# Editing a nanobody against a gamma-butyrobetaine hydroxylase-like domain

Exposed aromatic rings, charged side chains and backbone groups lie close together at this site, so a binder must cover nonpolar surface without stranding polar atoms. The target is a gamma-butyrobetaine hydroxylase-like N-terminal domain-containing protein from unclassified Bacteroidota.

Target sequence: MSISFEISEIDVDTASQTLSIVWNDGETSFFPFDGLRKVCPCVFCRGGHEYMGKKMDPAELAKPAQREWRIRSVKPMGNYAIQIVWNDGHDSGLYRFEALRQLWEEFKLLEKT

Starting nanobody: QVQLVESGGGLVRTGGSLRLSCAASGSDVRIILAKWYRQAPGLQREWIATIFYPGAMYYASSVEGRFTGSRENEETVYLYLNNLEPEDTAVYYCEVFDLSSQRSYWGQGTQVTVSS

Structure prediction before any mutation:
């Protein structure tokens, strides 16, 4: 994989429960907060180290939201990921840019009719 | 270019129902995200719903349980308004994101008036 995705902009819209990312290629991705929380890549959200190899499941973005969230902050981690700090104090997920972009691309395929 | 038209507003009595429609025109329209807002006279515009198609849906607490969004097809979205109250009187707007153009679009609004 020689292509590197970079984020130009991130918007966190608590009212609409939407995190949006503008990528360096001009495309915009939209992520529902509840979907992002469900796909958190940390060991605790995955249920153990043996599950850490699983990719983020795009079907989780397509499910009805089960609750509202507030994101306290989004912190860049080097040039390759973001850390999301949630209103319940959860902050242990490292959302890699390439994984987020792959999640969005796969979600667009599921939504296709 | 995508153009949006909201429709379905009107005058209803308290307890009534309406279906608002937000229809896009243009070739290659593919709506994946719709947001609904309303603005009562003299008040700031209020967010009321976000719908990610086909599934994730969020509602403001003022309308939760009474309003439901859906998508008819890639070009048309609905907001069902149930158990309407006079406080729901407002102009209702939709904002959609079109995957094909990678742009957001706003409609012109549709008036909802709820009489007591």
């Amino acid at each position: 994989m020689s292509i590197s995705f970079e984020i130009s902009e991130i918007d966190v819209d608590t009212a609409s429960q939407t995190l949006s990312i503008v990528w360096n290629d001009g495309e915009t991705s939209f992520f529902p907060f509840d979907g992002l929380r469900k796909v958190c890549p940390c060991v605790f959200c995955r249920g153990g180290h043996e599950y850490m190899g699983k990719k983020m499941d795009p079907a989780e973005l397509a499910k009805p939201a089960q609750r509202e969230w507030r994101i306290r902050s989004v912190k860049p981690m080097g040039n390759y990921a973001i850390q999301i700090v949630w209103n319940d104090g959860h902050d242990s997920g490292l959302y890699r840019f390439e994984a987020l972009r792959q999640l969005w691309e796969e979600f667009k395929l599921l939504e296709k009719t | 270019q995508v153009q949006l038209v909201e429709s379905g507003g009107g005058l209803v009595r308290t307890g009534g129902s309406l279906r608002l429609s937000c229809a896009a025109s243009g070739s290659d329209v593919r709506i994946i995200l719709a947001k609904w807002y309303r603005q009562a006279p003299g008040l700031q515009r209020e967010w009321i719903a976000t719908i990610f198609y086909p599934g994730a849906m969020y509602y403001a607490s003022s309308v939760e349980g009474r309003f439901t969004g859906s998508r008819e097809n890639e070009e048309t979205v609905y907001l069902y308004l149930n158990n309407l109250e006079p406080e729901d009187t407002a102009v209702y707007y939709c904002e959609v994101f079109d995957l094909s153009s990678q742009r957001s679009y706003w409609g012109q609004g549709t008036q909802v008036t709820v009489s007591s």

All structures and binding changes here are computed, not measured. Numbering runs sequentially along each chain, not by an antibody scheme. Edited residues belong to the nanobody, and each mutant is built from and compared with the reference, the best design so far.

## Tyr58→Arg + Leu99→Phe + Ser100→Gly

Tyr58 in CDR2 contacts target Gln17, Pro32, Asp34 and Ala65. In CDR3, Leu99 meets target Trp104 and Lys108, while Ser100 has no steady partner. The mutant's predicted grip loosens sharply. No reliable pose emerges, leaving the cause unresolved.

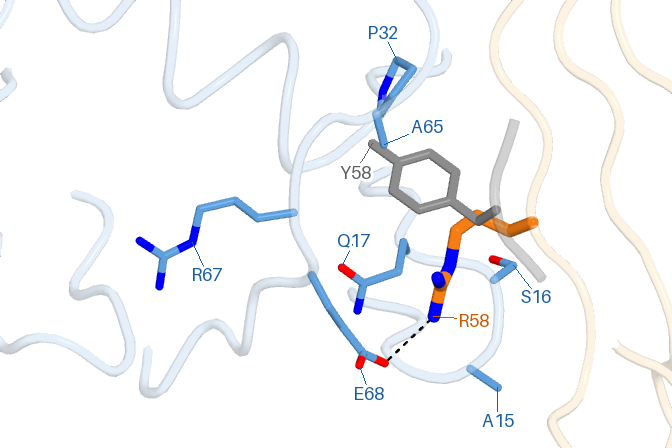
Tyr58→Arg near target Gln17, Pro32 and Ala65, with the old side chain gray, the new orange and target residues blue. Dashes in these pictures mark polar contacts in a single prediction; some don't hold up in repeat predictions, and the text doesn't count them.

## Ile32→Phe + Tyr53→Leu + Gln102→Asn

Ile32 in CDR1 lies against target Trp104, Phe107 and Glu111. Tyr53 grazes the latter two, and Gln102 hydrogen-bonds to the backbone of target Thr28. The predicted effect on binding is positive, and this becomes the reference.

Phe32 meets target Trp104, Phe107 and Lys108, Leu53 contacts Glu111, and Asn102 bonds to the Gly26 and Thr28 backbones. Aromatic packing and backbone bonding may together outweigh the lost salt bridge from nanobody Arg71 to target Glu111.

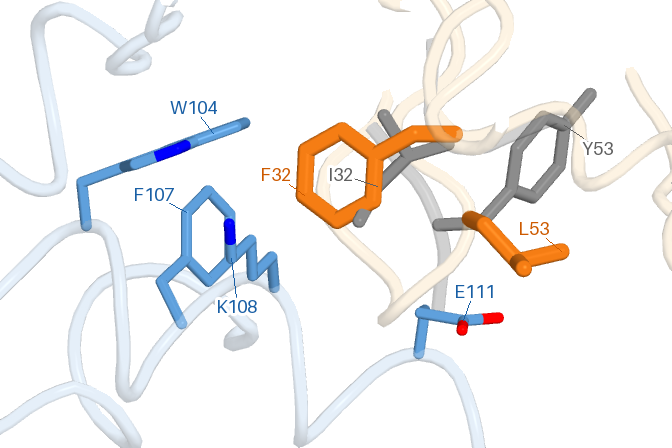
Ile32→Phe + Tyr53→Leu beside target Trp104, Phe107, Lys108 and Glu111.

## Met57→Arg + Tyr59→Asp + Leu99→Phe

Met57 and Tyr59 only brush target Ala65 and Glu68, respectively, while Leu99 rests against Trp104 and Lys108. Once these edits are made, the modelled interaction is severely undermined, with no dependable pose. Both mutants containing Phe99 fare poorly, hinting at crowding, but neither isolates it.

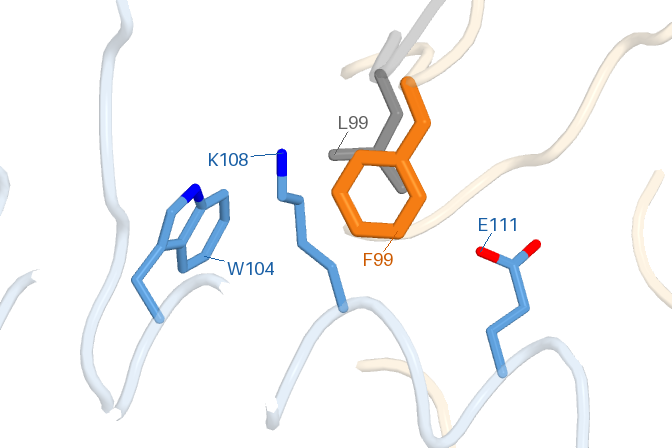
Leu99→Phe beside target Trp104, Lys108 and Glu111.

## Met57→Glu

Met57 sits at the rim, scarcely reaching target Ala65. The predicted grip tightens, and Glu57 enters the reference. It only skims target Pro64 and Ala65, so contacts do not explain the gain.

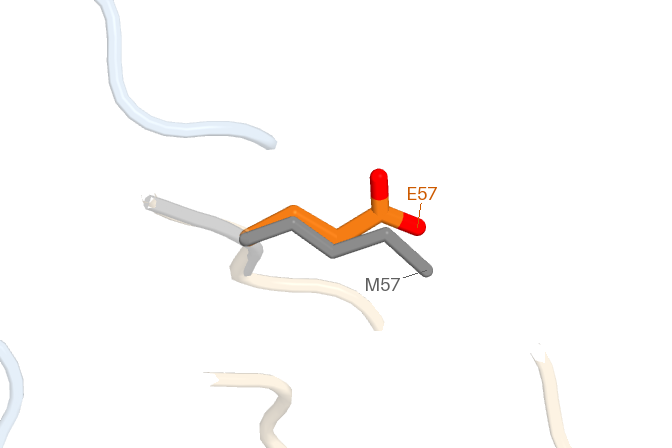
Met57→Glu, with no target residue close enough to draw.

## Leu99→Asn

Leu99 covers target Trp104 and Lys108. The computed effect on binding is strongly negative. Asn99 bonds to the Lys108 backbone but leaves Trp104, and nanobody Phe97 loses target Thr28. The hydrogen bond probably cannot repay the lost nonpolar contact.

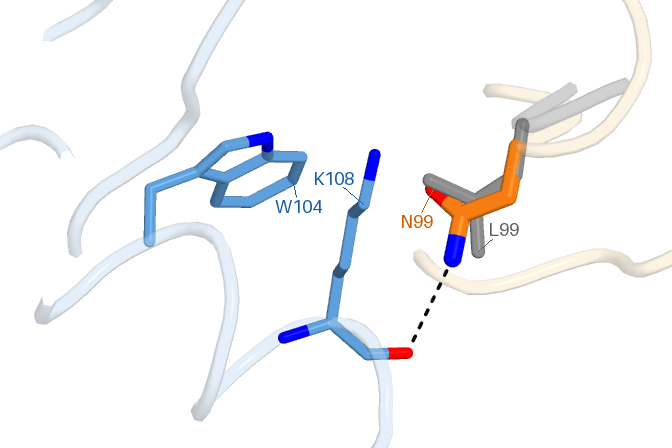
Leu99→Asn beside target Trp104 and Lys108.

## Thr50→Ser + Phe52→Leu + Tyr59→Asn

Thr50 bonds to the backbone of target Ser16, Phe52 spans target Thr18, Phe30, Pro32 and Phe107, and Tyr59 is peripheral. With these edits, the predicted interaction is greatly weakened. No credible pose remains; losing the broad Phe52 ring is a plausible contributor.

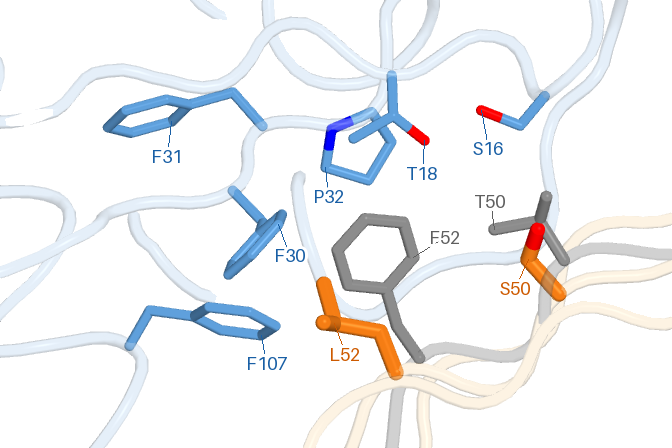
Phe52→Leu + Thr50→Ser near target Ser16, Thr18, Phe30, Pro32 and Phe107.

## Thr50→Gln + Ala56→Tyr + Asn102→His

All three old residues bond to target backbone: Thr50 at Ser16, Ala56 at Ala62, and Asn102 at Gly26 and Thr28. The modelled grip loosens greatly, and the pose is uncertain. Larger side chains may prevent such close approaches.

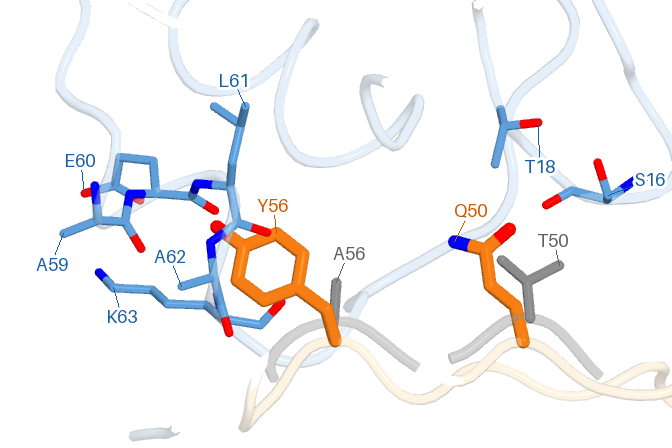
Ala56→Tyr + Thr50→Gln laid onto the reference pose, near target Ser16, Thr18, Leu61 and Ala62.

## Phe52→Val

Phe52 links target Thr18, Phe30 and Pro32 with helical Phe107. The predicted effect is heavily negative. Val52 retains only Phe107, suggesting that hydrophobicity is insufficient without the ring's reach.

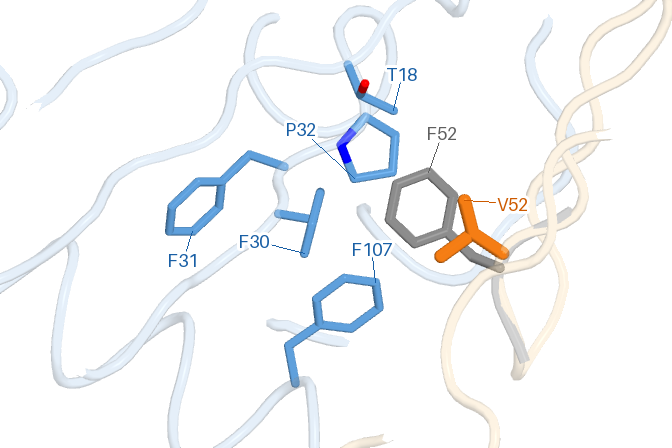
Phe52→Val among target Thr18, Phe30, Pro32 and Phe107.

## Glu57→Tyr + Asn102→Asp + Ser104→Tyr

Glu57 skims target Pro64 and Ala65, Asn102 bonds to the Gly26 and Thr28 backbones, and nanobody Ser104 grazes target Phe30. Once edited, the computed interaction is badly undermined.

Tyr57 stays marginal and Tyr104 gains contact with target Phe30, but Asp102 loses the backbone bonds. Aspartate lacks asparagine's side-chain hydrogen-bond donor and brings negative charge toward target Glu27, which may contribute.

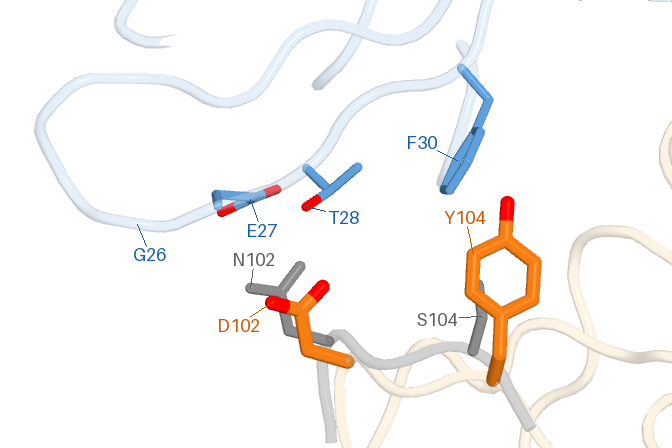
Asn102→Asp + Ser104→Tyr beside target Gly26, Glu27, Thr28 and Phe30.

## Phe32→Tyr + Phe52→Glu + Tyr58→Leu

Phe32 faces the target's Trp104 helix, while Phe52 and Tyr58 both contact target Pro32. The predicted grip slackens drastically, without a trustworthy pose. Removing two rings and placing a carboxylate against nonpolar surface are both likely costs.

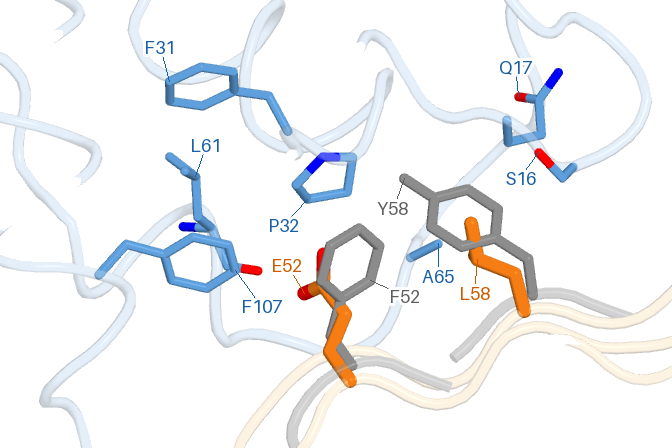
Tyr58→Leu + Phe52→Glu laid onto the reference pose, near target Gln17, Pro32, Ala65 and Phe107.

## Ala56→Arg + Glu57→Ala + Asn102→Tyr

Ala56 nestles against target Pro32, Glu57 lies at the rim, and Asn102 holds the target strand at Gly26 and Thr28. The modelled effect is strongly negative, and no pose is convincing. Bulk at 56 or 102 may interfere, as may losing Glu57.

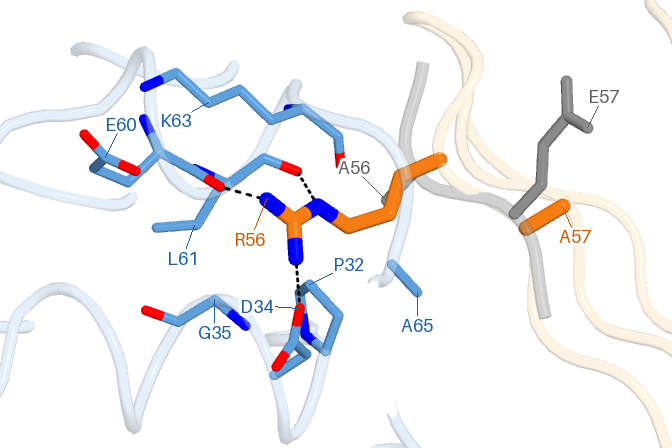
Ala56→Arg + Glu57→Ala near target Pro32, Asp34, Lys63 and Ala65.

## Leu53→Tyr + Tyr58→Phe + Asn102→Glu

Leu53 now just brushes target Lys112, Tyr58 bonds to the Asp34 backbone, and Asn102 to those of Gly26 and Thr28. With these edits, the predicted interaction is much weakened.

Tyr53 gains target Glu111 and Lys112. Phe58, lacking the hydroxyl, keeps only Pro32 and Ala65, while Glu102 trades its bonds for a like charge near target Glu27. Either polar change could be responsible.

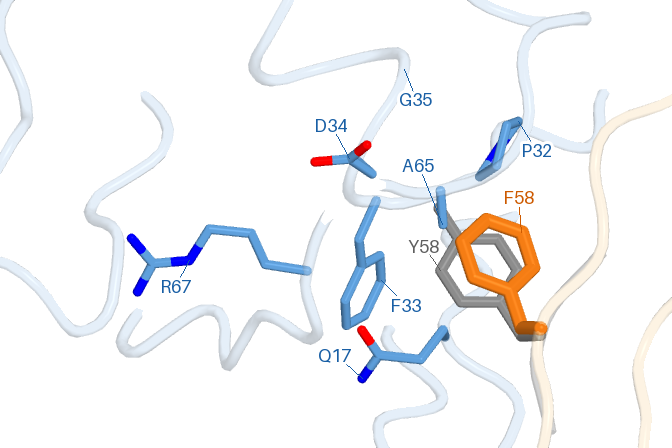
Tyr58→Phe beside target Gln17, Pro32, Asp34 and Ala65.

## Leu33→Phe + Phe52→Ile + Tyr58→Phe

Leu33 and Phe52 share target Phe30, and Tyr58 bonds to target Asp34. The computed grip loosens greatly, with no reliable pose. Every replacement is hydrophobic, so shape or the missing hydroxyl may be what matters.

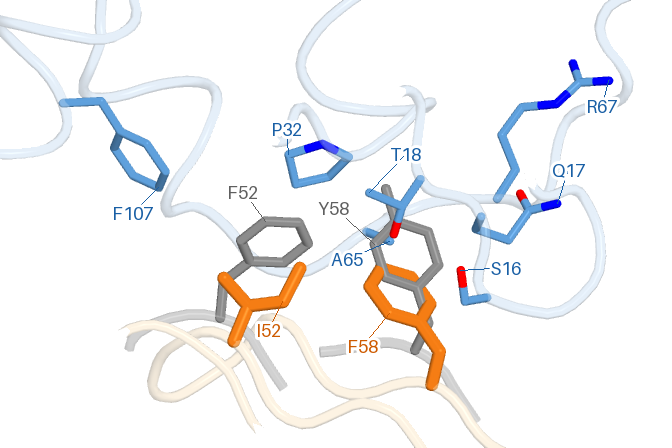
Tyr58→Phe + Phe52→Ile near target Gln17, Thr18, Pro32 and Phe107.

## Arg30→Gln + Leu33→Val + Pro54→Asn

Arg30 grazes target Lys108, Leu33 meets Phe30, and Pro54 contacts Ala62, Phe107 and Leu110. The predicted effect is sharply negative, and the pose is unresolved. Shortening Leu33 or setting an amide among nonpolar neighbours could weaken packing.

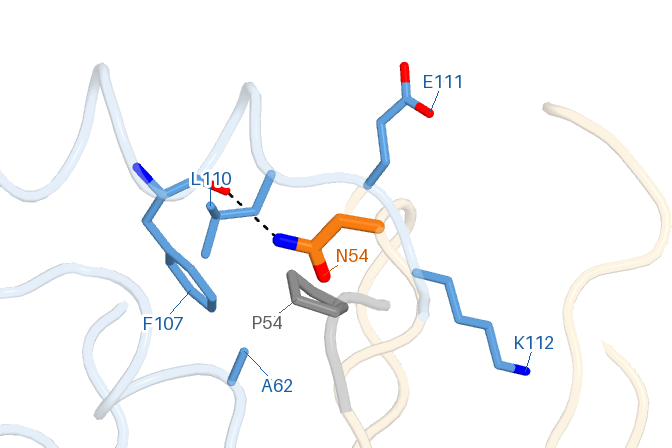
Pro54→Asn near target Ala62, Phe107 and Leu110.

## Pro54→Val + Leu99→Thr + Ser100→Asn

Pro54 lies against target Ala62, Phe107 and Leu110, Leu99 covers Trp104 and Lys108, and Ser100 lacks a steady partner. Once these edits are made, the modelled interaction is strengthened, and all three enter the reference.

Val54 contacts target Ala62, Leu110 and Lys112. Thr99, unlike Asn99, keeps target Trp104, perhaps through its methyl group, while Asn100 remains free. Nanobody Arg30 gains a bond to the target's Leu110 backbone, and Gly55 takes over the Ala62 bond from Ala56. Small loop adjustments may underlie the gain, which no single edit can claim.

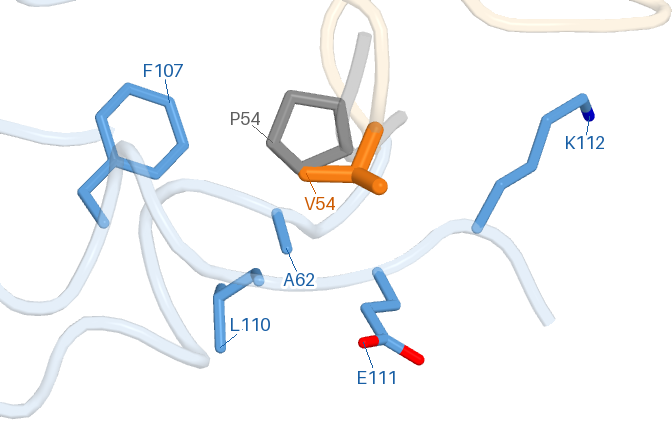
Pro54→Val near target Ala62, Phe107, Leu110 and Lys112.

## Phe32→Leu + Gly55→Ala + Ala56→Pro

Phe32 contacts target Trp104, Phe107 and Lys108, Gly55 bonds backbone-to-backbone with Ala62, and Ala56 touches Pro32. The predicted grip loosens severely, leaving no dependable pose. Alanine and proline restrict backbone angles and may distort CDR2, although the lost ring could also matter.

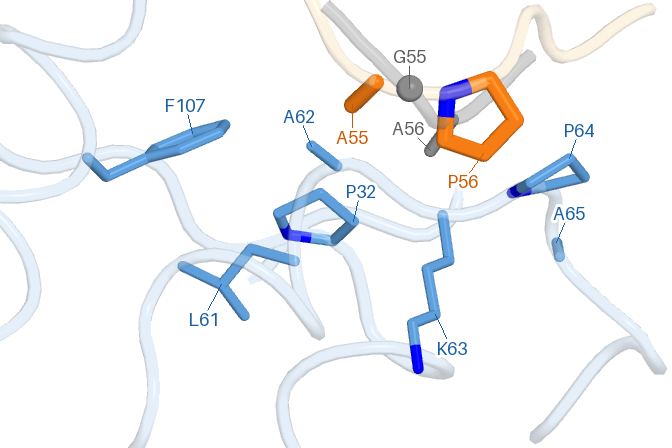
Ala56→Pro + Gly55→Ala near target Pro32, Ala62 and Lys63.

## Gly55→Val

Gly55 approaches target Ala62 closely enough for their backbones to bond. The computed effect is strongly negative. Val55 loses that bond, and nanobody Lys35 and Phe52 both lose target Thr18. A branched side chain probably displaces the loop and shifts the wider interface.

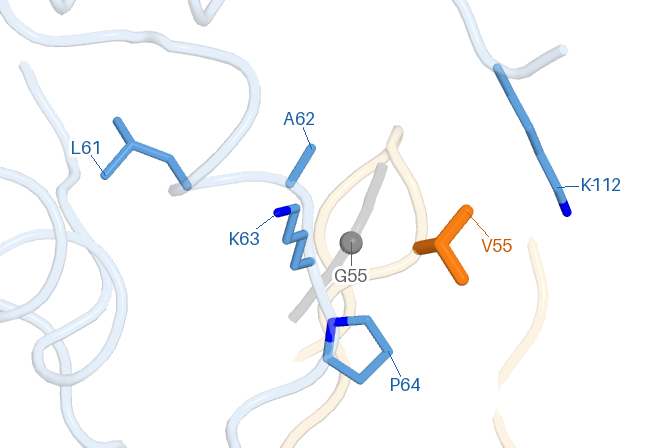
Gly55→Val beside target Leu61, Ala62 and Lys63.

## Phe97→Asp

Phe97 in CDR3 lies across target Thr28, Phe30 and Trp104. After this edit, the predicted interaction is deeply undermined, with no credible pose. A short carboxylate probably cannot cover this aromatic surface and is costly to strip of water.

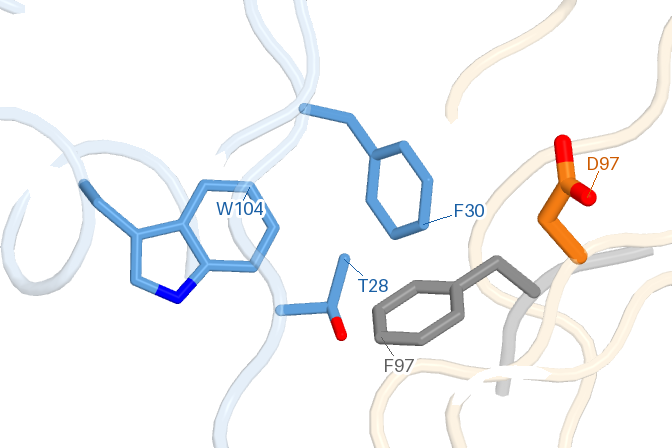
Phe97→Asp beside target Thr28, Phe30 and Trp104.

## Lys35→His + Tyr59→His + Asn102→Met

Lys35 forms a salt bridge with target Asp13 and hydrogen bonds with Ser16 and Thr18. Tyr59 brushes target Glu68, and Asn102 bonds to Gly26 and Thr28. The modelled grip loosens greatly.

His35 only grazes target Ser16, His59 stays marginal, and Met102 touches Glu27 without bonding. Nanobody Thr50 and Phe52 also lose contacts. Removing polar anchors at two separate places probably unsettles the packing between them.

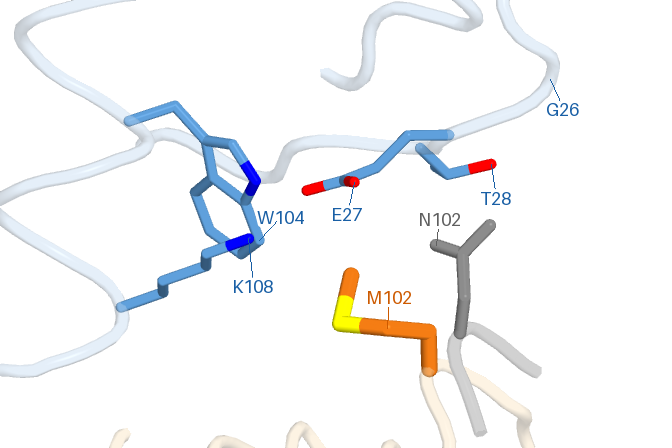
Asn102→Met beside target Gly26, Glu27 and Thr28.

## Ile32→Phe + Tyr53→Leu + Pro54→Val + Met57→Glu + Leu99→Thr + Ser100→Asn + Gln102→Asn

The best design carries these edits. It has a confidently modelled interface and is predicted to bind far better than the starting nanobody.

Final nanobody: QVQLVESGGGLVRTGGSLRLSCAASGSDVRIFLAKWYRQAPGLQREWIATIFLVGAEYYASSVEGRFTGSRENEETVYLYLNNLEPEDTAVYYCEVFDTNSNRSYWGQGTQVTVSS

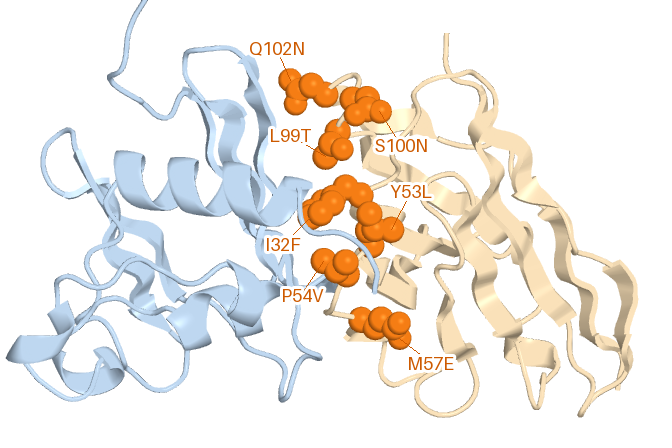
The final complex, with the target pale blue, the nanobody pale orange and side chains that differ from the start as orange spheres.

The predictions favor aromatic coverage of target Phe30, Pro32, Trp104 and Phe107, supplied by nanobody Phe32, Phe52, Tyr58 and Phe97. Single edits support the rings at 52 and 97 most directly. Position 99 appears to need a side chain that maintains contact with target Trp104, and position 54 suits a compact nonpolar one. Glycine at 55, beside a small Ala56, lets CDR2 meet the target backbone.

Around this core, the predictions favor matched polar partners: Lys35 for target Asp13, and Thr50, the Tyr58 hydroxyl and Asn102 for target backbone groups, although this evidence comes from combined edits. At the rim, Glu57 is preferred to methionine for reasons that remain unclear. The models argue against shrinking the central rings, placing charge on the aromatic patch, adding bulk at 55 or 56, and putting an acid at 102 beside target Glu27.